# Mutating a minibinder against RimM

The target was ribosome maturation factor RimM from Alphaproteobacteria.

Target sequence: MANKLITIAQIKGAHGVRGEARIRSYTADPVACFSYGPFLDEAGKPVLTPVKWRPVKDGFVVTFRENLQREAVAALRGTKLYAPREALPATDEDEFYITDLLGLDAVSPEGEHLGKIASVQNFGAGDLLEIDTSSGRIFVAFTRDAVPDISLNDRKVTVILPEDDGEDGAEEKG

Starting binder sequence: SERERRRLLRRNKRRAVRELRKKPGAEDVIATIYSKNTVQVVYLYEGKLYVLYFGPDAGGAVPKFIDEYIEDGAPYEIFQ

The predicted pose of the binder on its target:
Amino acid sequence: MANKLITIAQIKGAHGVRGEARIRSYTADPVACFSYGPFLDEAGKPVLTPVKWRPVKDGFVVTFRENLQREAVAALRGTKLYAPREALPATDEDEFYITDLLGLDAVSPEGEHLGKIASVQNFGAGDLLEIDTSSGRIFVAFTRDAVPDISLNDRKVTVILPEDDGEDGAEEKG
Amino acid sequence: SERERRRLLRRNKRRAVRELRKKPGAEDVIATIYSKNTVQVVYLYEGKLYVLYFGPDAGGAVPKFIDEYIEDGAPYEIFQ
Repeated sequence: MANKLITIAQIKGAHGVRGEARIRSYTADPVACFSYGPFLDEAGKPVLTPVKWRPVKDGFVVTFRENLQREAVAALRGTKLYAPREALPATDEDEFYITDLLGLDAVSPEGEHLGKIASVQNFGAGDLLEIDTSSGRIFVAFTRDAVPDISLNDRKVTVILPEDDGEDGAEEKG
Repeated sequence: SERERRRLLRRNKRRAVRELRKKPGAEDVIATIYSKNTVQVVYLYEGKLYVLYFGPDAGGAVPKFIDEYIEDGAPYEIFQ
């Protein structure tokens, strides 16, 4: 009957002198706490709107649109931040075999050898494949569009590298 | 509106890529629209890994946020 609120984050204190806040996320994928619109208070009122954030050990450093001074952010230490339960996503399937991917050959769809899988990293917004190539290390989104095929038997991962700036031009293509 | 939000995210994504392409030390830029409220930008700068996220309201401040992160000297650390 009543709308349910879920605690999704907590302000841990001020960071630096620019009015940034340290935030701990309570969501399973830590960065997901930023996906549900403005943070709400326990009464369900919007109180803080993140505009930029970056991961740090055990949380994020966040800038809010509300343009708070450092002292105001410090006074918010311990404040819990909420989202409506209905805004949270349904189920997902985050089953991956990280150790099975390490050391596999990364190849293009045309069969060109690109390099080897060096790691699989999750920065809270989804997984990225780190590929060790002859030209250095590159990162590719670990999505079905960018990684259409994984063959453990052939010890190969098919990777589609993103286009440069054309992917996000005025008339985009995928 | 959701349509306006998507437009703002795409614009912020493009701003980040354009800014990083101007920087001689920037390499391996990946920008992804993660959700209705989030652009993820991952890049190497002078051999160090940076991971930065923007909401729709970041707007024209995106280049400044990229520069501030680099200047703070606290790139993302990967722990094994």

All structures and binding changes came from computational predictions of each variant's interface, not from measurements.

## The binder's strands and neighboring loops

Trial 1 made the binder mutations I30S, L49P, A61L and K64F. Strand residues I30 and L49 had grazed target F139, while A61 and K64 had no lasting contact. When these were introduced, the predicted complex was about as tight as before, and the start remained the running best. The binder shifted, and none of the new residues held a contact, suggesting that the grazing mattered little.

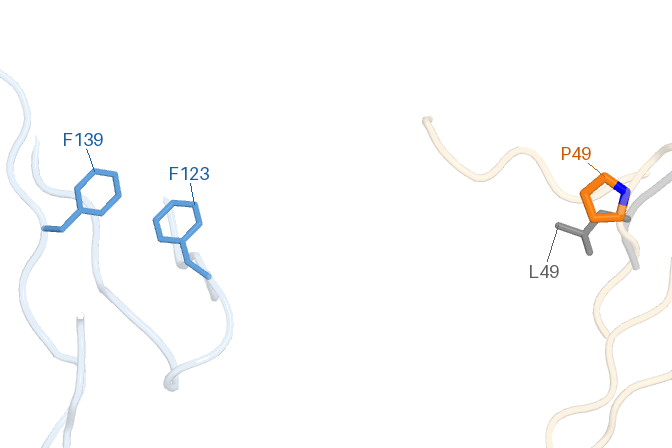
L49P near target F123 and F139, with the old side chain gray, the new one orange and target residues blue. Dashes in these pictures mark polar contacts in a single prediction; the text goes by what most predictions agree on, which may be fewer bonds.

Trial 2 combined D28H, L49A, F54L and G55P. Binder F54 had rested against target K52, and G55 had shared a backbone hydrogen bond with target V51. Relative to the running best, the set greatly weakened the predicted association. No reliable pose emerged. Proline lacks an amide hydrogen and restricts the backbone, so G55P may have disrupted that pairing, though it was not tested alone.

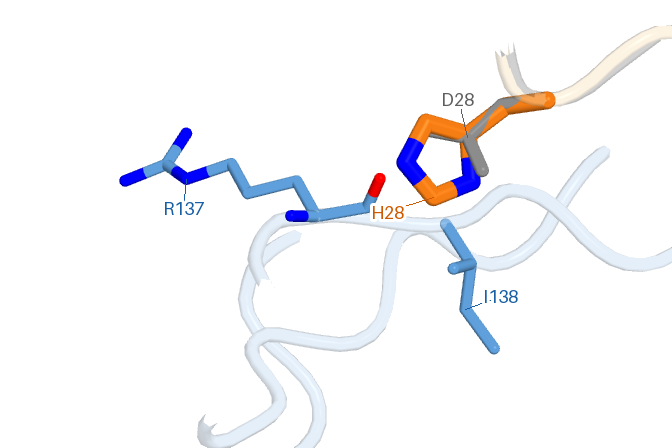
D28H near target R137 and I138.

Trial 3 made K13H, R21H, V51F and Y53L. Binder V51 and Y53 had both touched target P55 and F123, and Y53 had also paired backbones with target W53. On a quick pass, the set seemed to hurt predicted binding. Its placement was uncertain, but a bulkier residue at 51 and a smaller one at 53 plausibly fitted this hydrophobic patch less well.

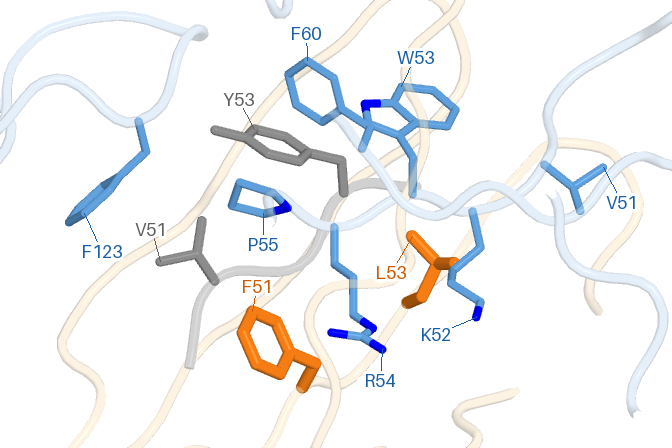
Y53L and V51F near target W53, P55 and F123.

Trial 4 introduced R21K, N37D, F65L and D72E. Binder N37 had hydrogen-bonded to the backbone of target S35, F65 had covered target V51, K52 and T63, and D72 had paired with target R18. The prediction: likely a far poorer binder than the running best. It had no dependable pose. Aspartate cannot donate asparagine's hydrogen bond and leucine covers less surface than phenylalanine, so either could have contributed.

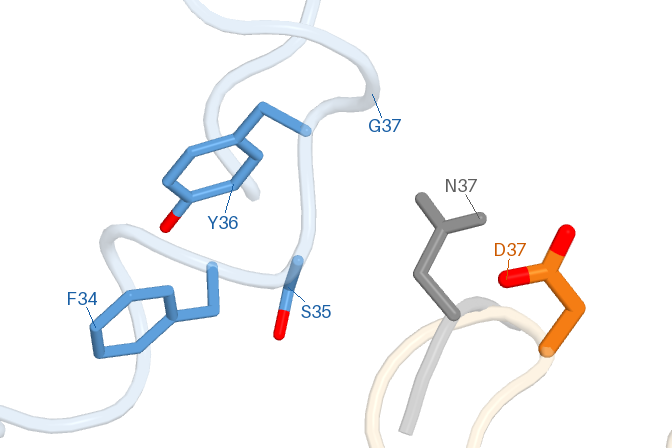
N37D near target F34, S35 and Y36.

Trial 5 paired R14Y with F54Y. Binder R14 had no stable partner, while F54 lay against target K52. When both were introduced, the modelled complex was much weaker. The binder could not be placed reliably. The added hydroxyl at 54 may have been hard to accommodate, but R14Y could also have been responsible.

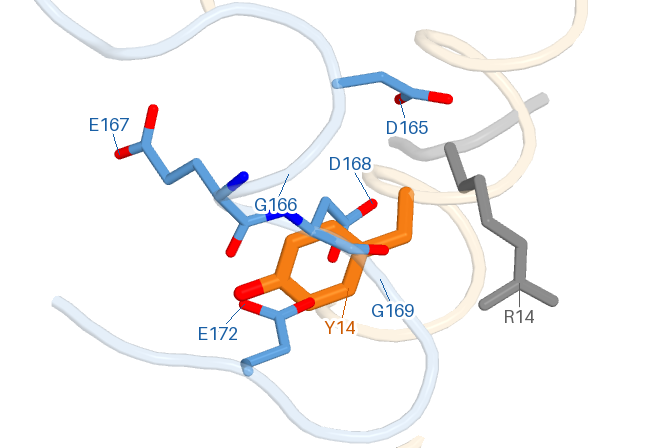
R14Y near target D165, E167 and D168.

Trial 6 made Y34M and Q40W. Binder Y34 had hydrogen-bonded to target D29 and touched target V31 and A125, while Q40 had brushed target F123. Relative to the running best, the pair sharply weakened the computed association. With no trustworthy pose, the lost tyrosine hydroxyl and the bulk of tryptophan remained only possible causes.

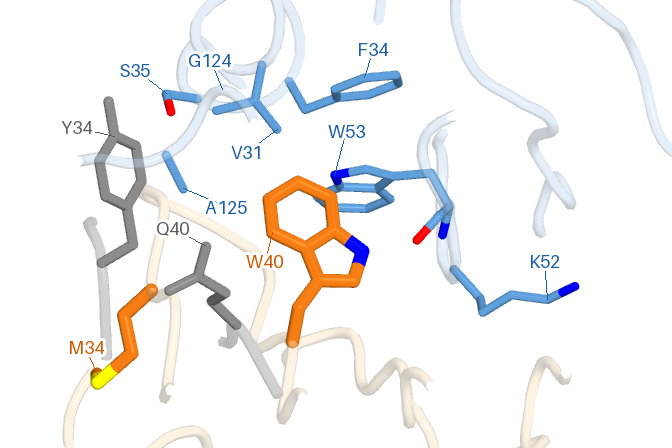
Y34M and Q40W near target V31, W53 and A125.

## Around the target's K52 strand and R65

Trial 7 combined L49K, L52E, D57E and I78D. Binder L49 had skimmed target F139, L52 had touched target K52, D57 had formed a salt bridge with target R65, and I78 had met target Q121. At first look, the set seemed to help predicted binding, and all four were carried forward. In a shifted pose, E57 kept the bridge and also lay along target R65, E52 lightly touched target K52, W53 and R54, and K49 and D78 held no contact. Glutamates may suit this basic surface, though no mutation could be credited alone.

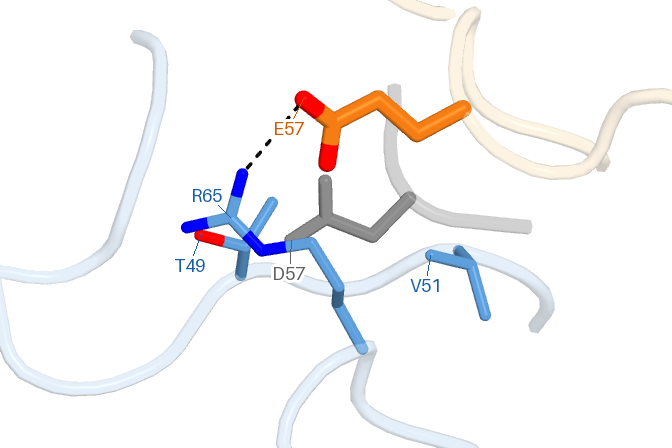
D57E near target T49, V51 and R65.

Trial 8 made Q40Y, V51Q, F54I and E68Y. Binder Q40 was by now free of the target, V51 touched target P55, F54 touched target K52, and E68 bridged to target R18. With these in the binder, it was predicted to be far poorer than the running best. No credible pose remained, perhaps because nonpolar packing and a charge pair were disturbed together.

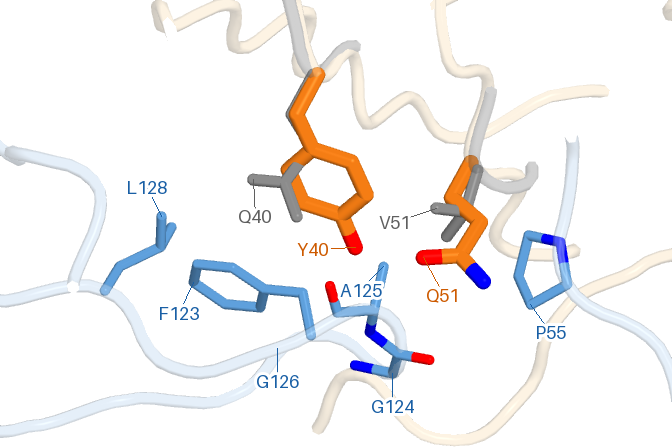
V51Q and Q40Y near target P55, F123 and L128.

Trial 9 tested G59S alone, at a binder loop position with no persistent contact. When it was introduced, the predicted complex was tighter, and S59 joined the running best. Serine found no partner either, so the contacts did not explain the gain. It may have steadied the loop, being less flexible than glycine.

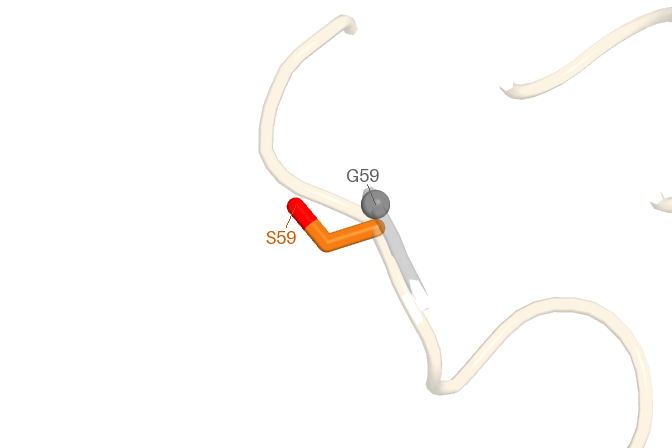
G59S, with no target residue close enough to draw.

## The hydrophobic patch and its charged rim

Trial 10 introduced T32M, Y53L, G55M and Y76L. Binder Y53 and G55 had paired backbones with target W53 and V51, Y76 had touched target P55 and G124, and T32 had grazed target F139 and A141. Relative to the running best, these greatly weakened the modelled association. The pose was unresolved. Removing two aromatic rings beside target P55 was a plausible cause, as was replacing the glycine.

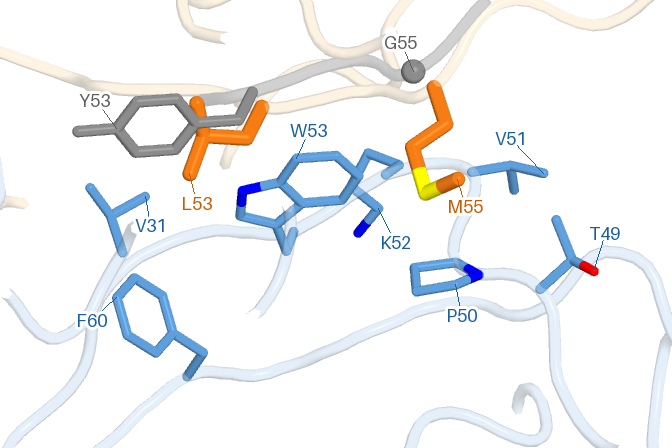
Y53L and G55M near target V31, V51 and W53.

Trial 11 paired R14K with D72H. In the running best, binder R14 formed salt bridges with target D165 and E167, and D72 with target R18 and R54. On a quick pass, the pair seemed to hurt predicted binding badly. Neither replacement held a contact, and binder E71 also lost its bridge to target R18. The lost charge pairs probably mattered, though the two mutations could not be separated.

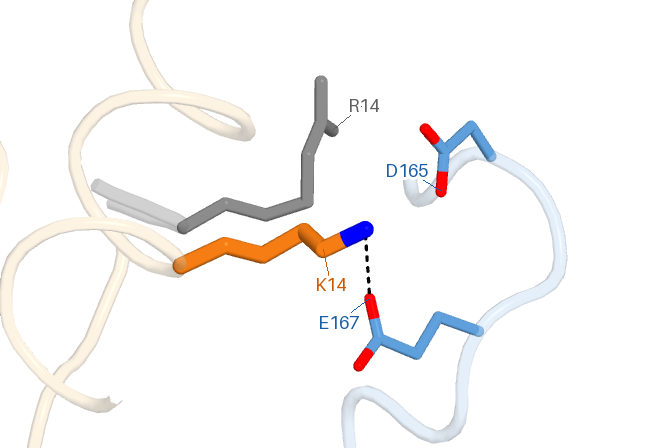
R14K near target D165 and E167.

Trial 12 tested K36A, trimming a binder lysine that had only brushed target S35. The prediction: likely on par with the running best, which was retained. The pose moved and alanine made no regular contact, suggesting that the lysine had contributed little.

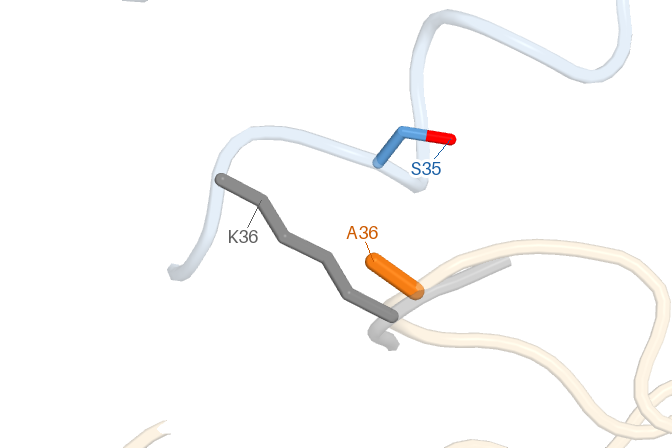
K36A near target S35.

Trial 13 tested Y76W. Binder Y76 had lain against target P55 and G124 and hydrogen-bonded to the latter's backbone. When tryptophan was introduced, the computed complex was much weaker. The binder shifted and W76 held no contact. The larger ring, lacking the hydroxyl, apparently could not fill tyrosine's place.

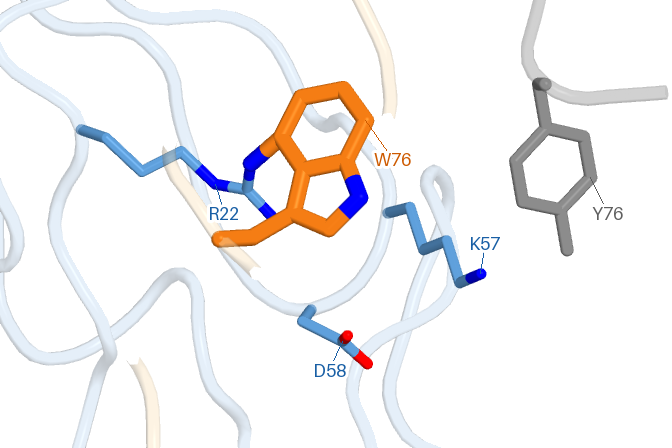
Y76W with target R22, K57 and D58.

Trial 14 combined K49R, Y53R, E57D and E68Q. Binder K49 now touched target F123, Y53 sat against target V31, W53 and P55, and E57 and E68 bridged to target R65 and R18, respectively. Relative to the running best, the set severely weakened the predicted association. No reliable pose was found. Placing a charge in the hydrophobic patch and neutralizing an acid beside target R18 were both plausible costs.

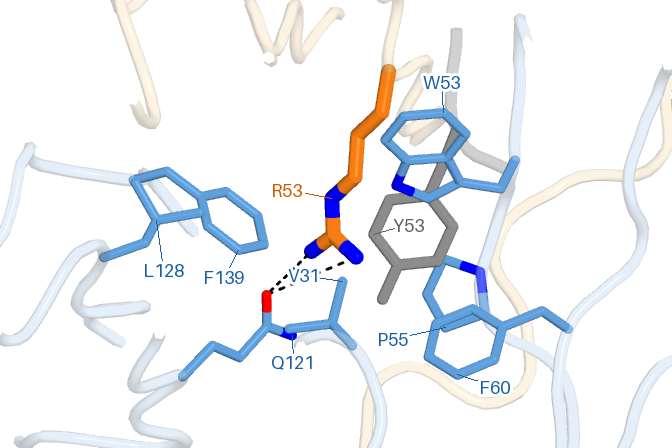
Y53R near target V31, W53 and P55.

## The binder's second helix and the target's basic residues

Trial 15 tested E68P, replacing a helical binder glutamate that had formed a salt bridge with target R18. At first look, it seemed to hurt predicted binding greatly. The binder's position became uncertain. Proline removed the charge and probably distorted the helix that also carried binder F65 and D72.

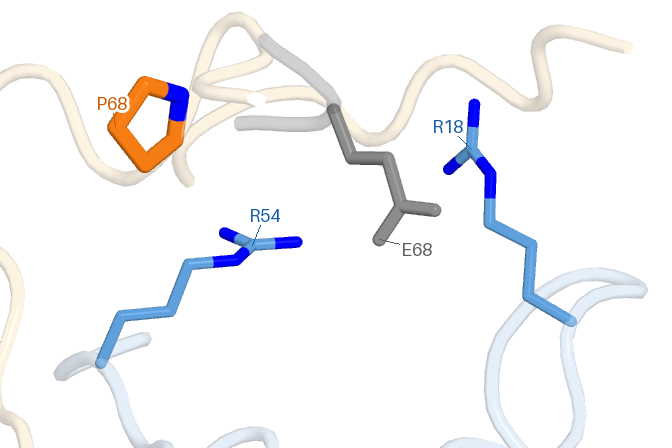
E68P near target R18 and R54.

Trial 16 paired K49A with E52I. Binder K49 had leaned on target F123, and E52 on target K52. With both in the binder, it was expected to be far poorer than the running best. In the shifted pose, I52 still touched target K52 and binder E57 reached target T49, but A49 had no partner. Losing either the packing at 49 or the negative charge at 52 could explain the drop.

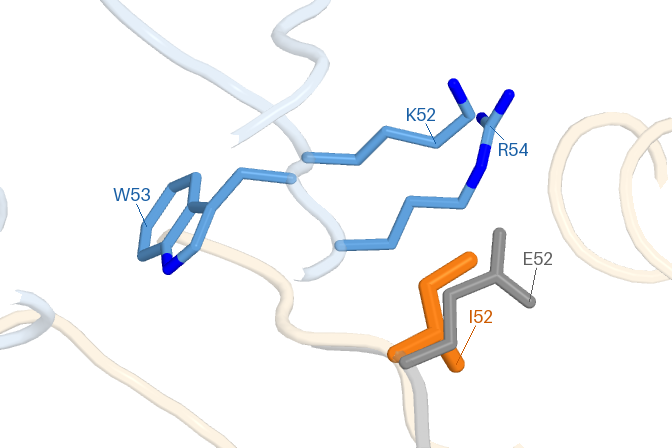
E52I near target K52, W53 and R54.

Trial 17 made K36H and E57R. Binder K36 had skimmed target S35, and E57 had bridged to target R65. When both were introduced, the modelled complex was weaker. The pose shifted, with H36 touching target S35, P89 and Y97 and hydrogen-bonding to the S35 backbone, while binder N37 moved its bond to target F34. R57 sat against target R65, and that repulsion probably outweighed the added contacts.

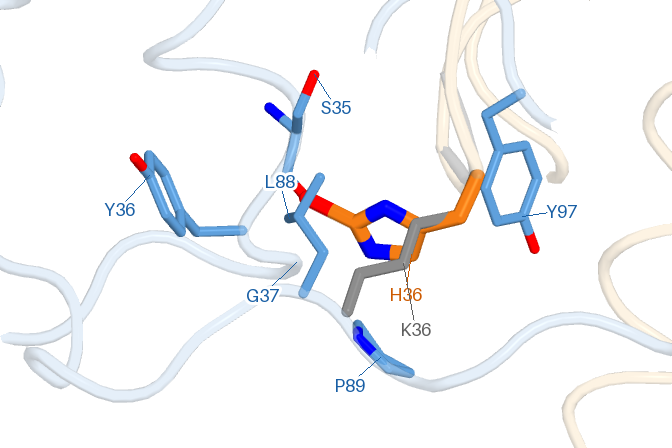
K36H near target S35, P89 and Y97.

Trial 18 paired R21K with Y69T. Binder R21 had grazed target G169, and Y69 had rested on target R54. Relative to the running best, the pair strengthened the predicted association, and both were kept. T69 hydrogen-bonded to target K52, while K21 made no lasting contact. The pose shifted, bringing binder A74 against target R54 and F79 against target P55. The smaller threonine may have allowed this fit, though it was not tested alone.

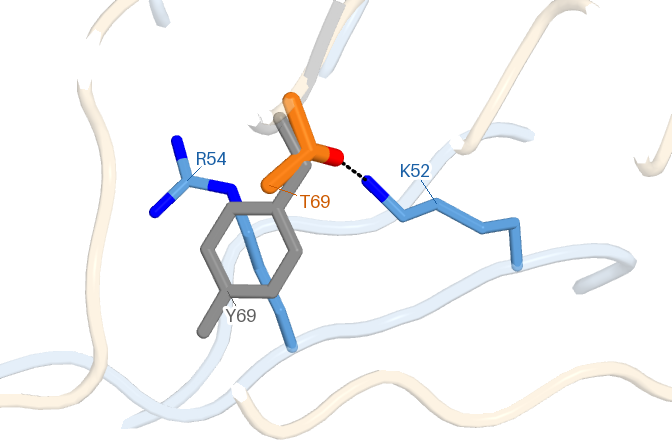
Y69T near target K52 and R54.

## The whole interface

The best design came from trial 18 and was predicted to bind far better than the start. It carried R21K, L49K, L52E, D57E, G59S, Y69T and I78D.

Final binder sequence: SERERRRLLRRNKRRAVRELKKKPGAEDVIATIYSKNTVQVVYLYEGKKYVEYFGPEASGAVPKFIDETIEDGAPYEDFQ

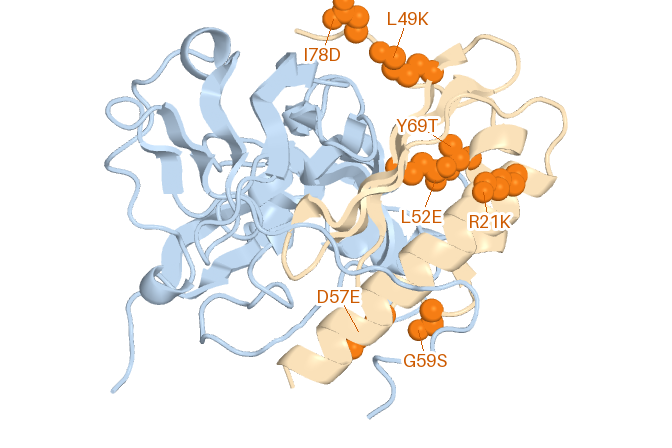
The final complex, with the target pale blue, the binder pale orange and side chains that differ from the start as orange spheres.

The predictions favor a binder that pairs its backbone with target V51 and W53, here through G55 and Y53, and surrounds that pairing with nonpolar surface. Binder Y34 and Y53 covered target V31, binder V51, Y53, Y76 and F79 gathered around target P55, and binder F54 and F65 lay against target K52.

Around this center, they favor acids facing the target's bases: binder E52 at target K52, E57 at target R65, and E68, E71 and D72 at target R18. Small hydrogen-bonding residues completed the site, with binder N37 at target S35 and T69 at target K52. Serine was preferred to glycine at binder position 59.

The predictions argue most directly against proline at binder position 68 and tryptophan at 76. Less certainly, because the mutations came in groups, they disfavor replacing binder Y53, F54 or G55, removing the rim acids, or setting a positive charge against target R65.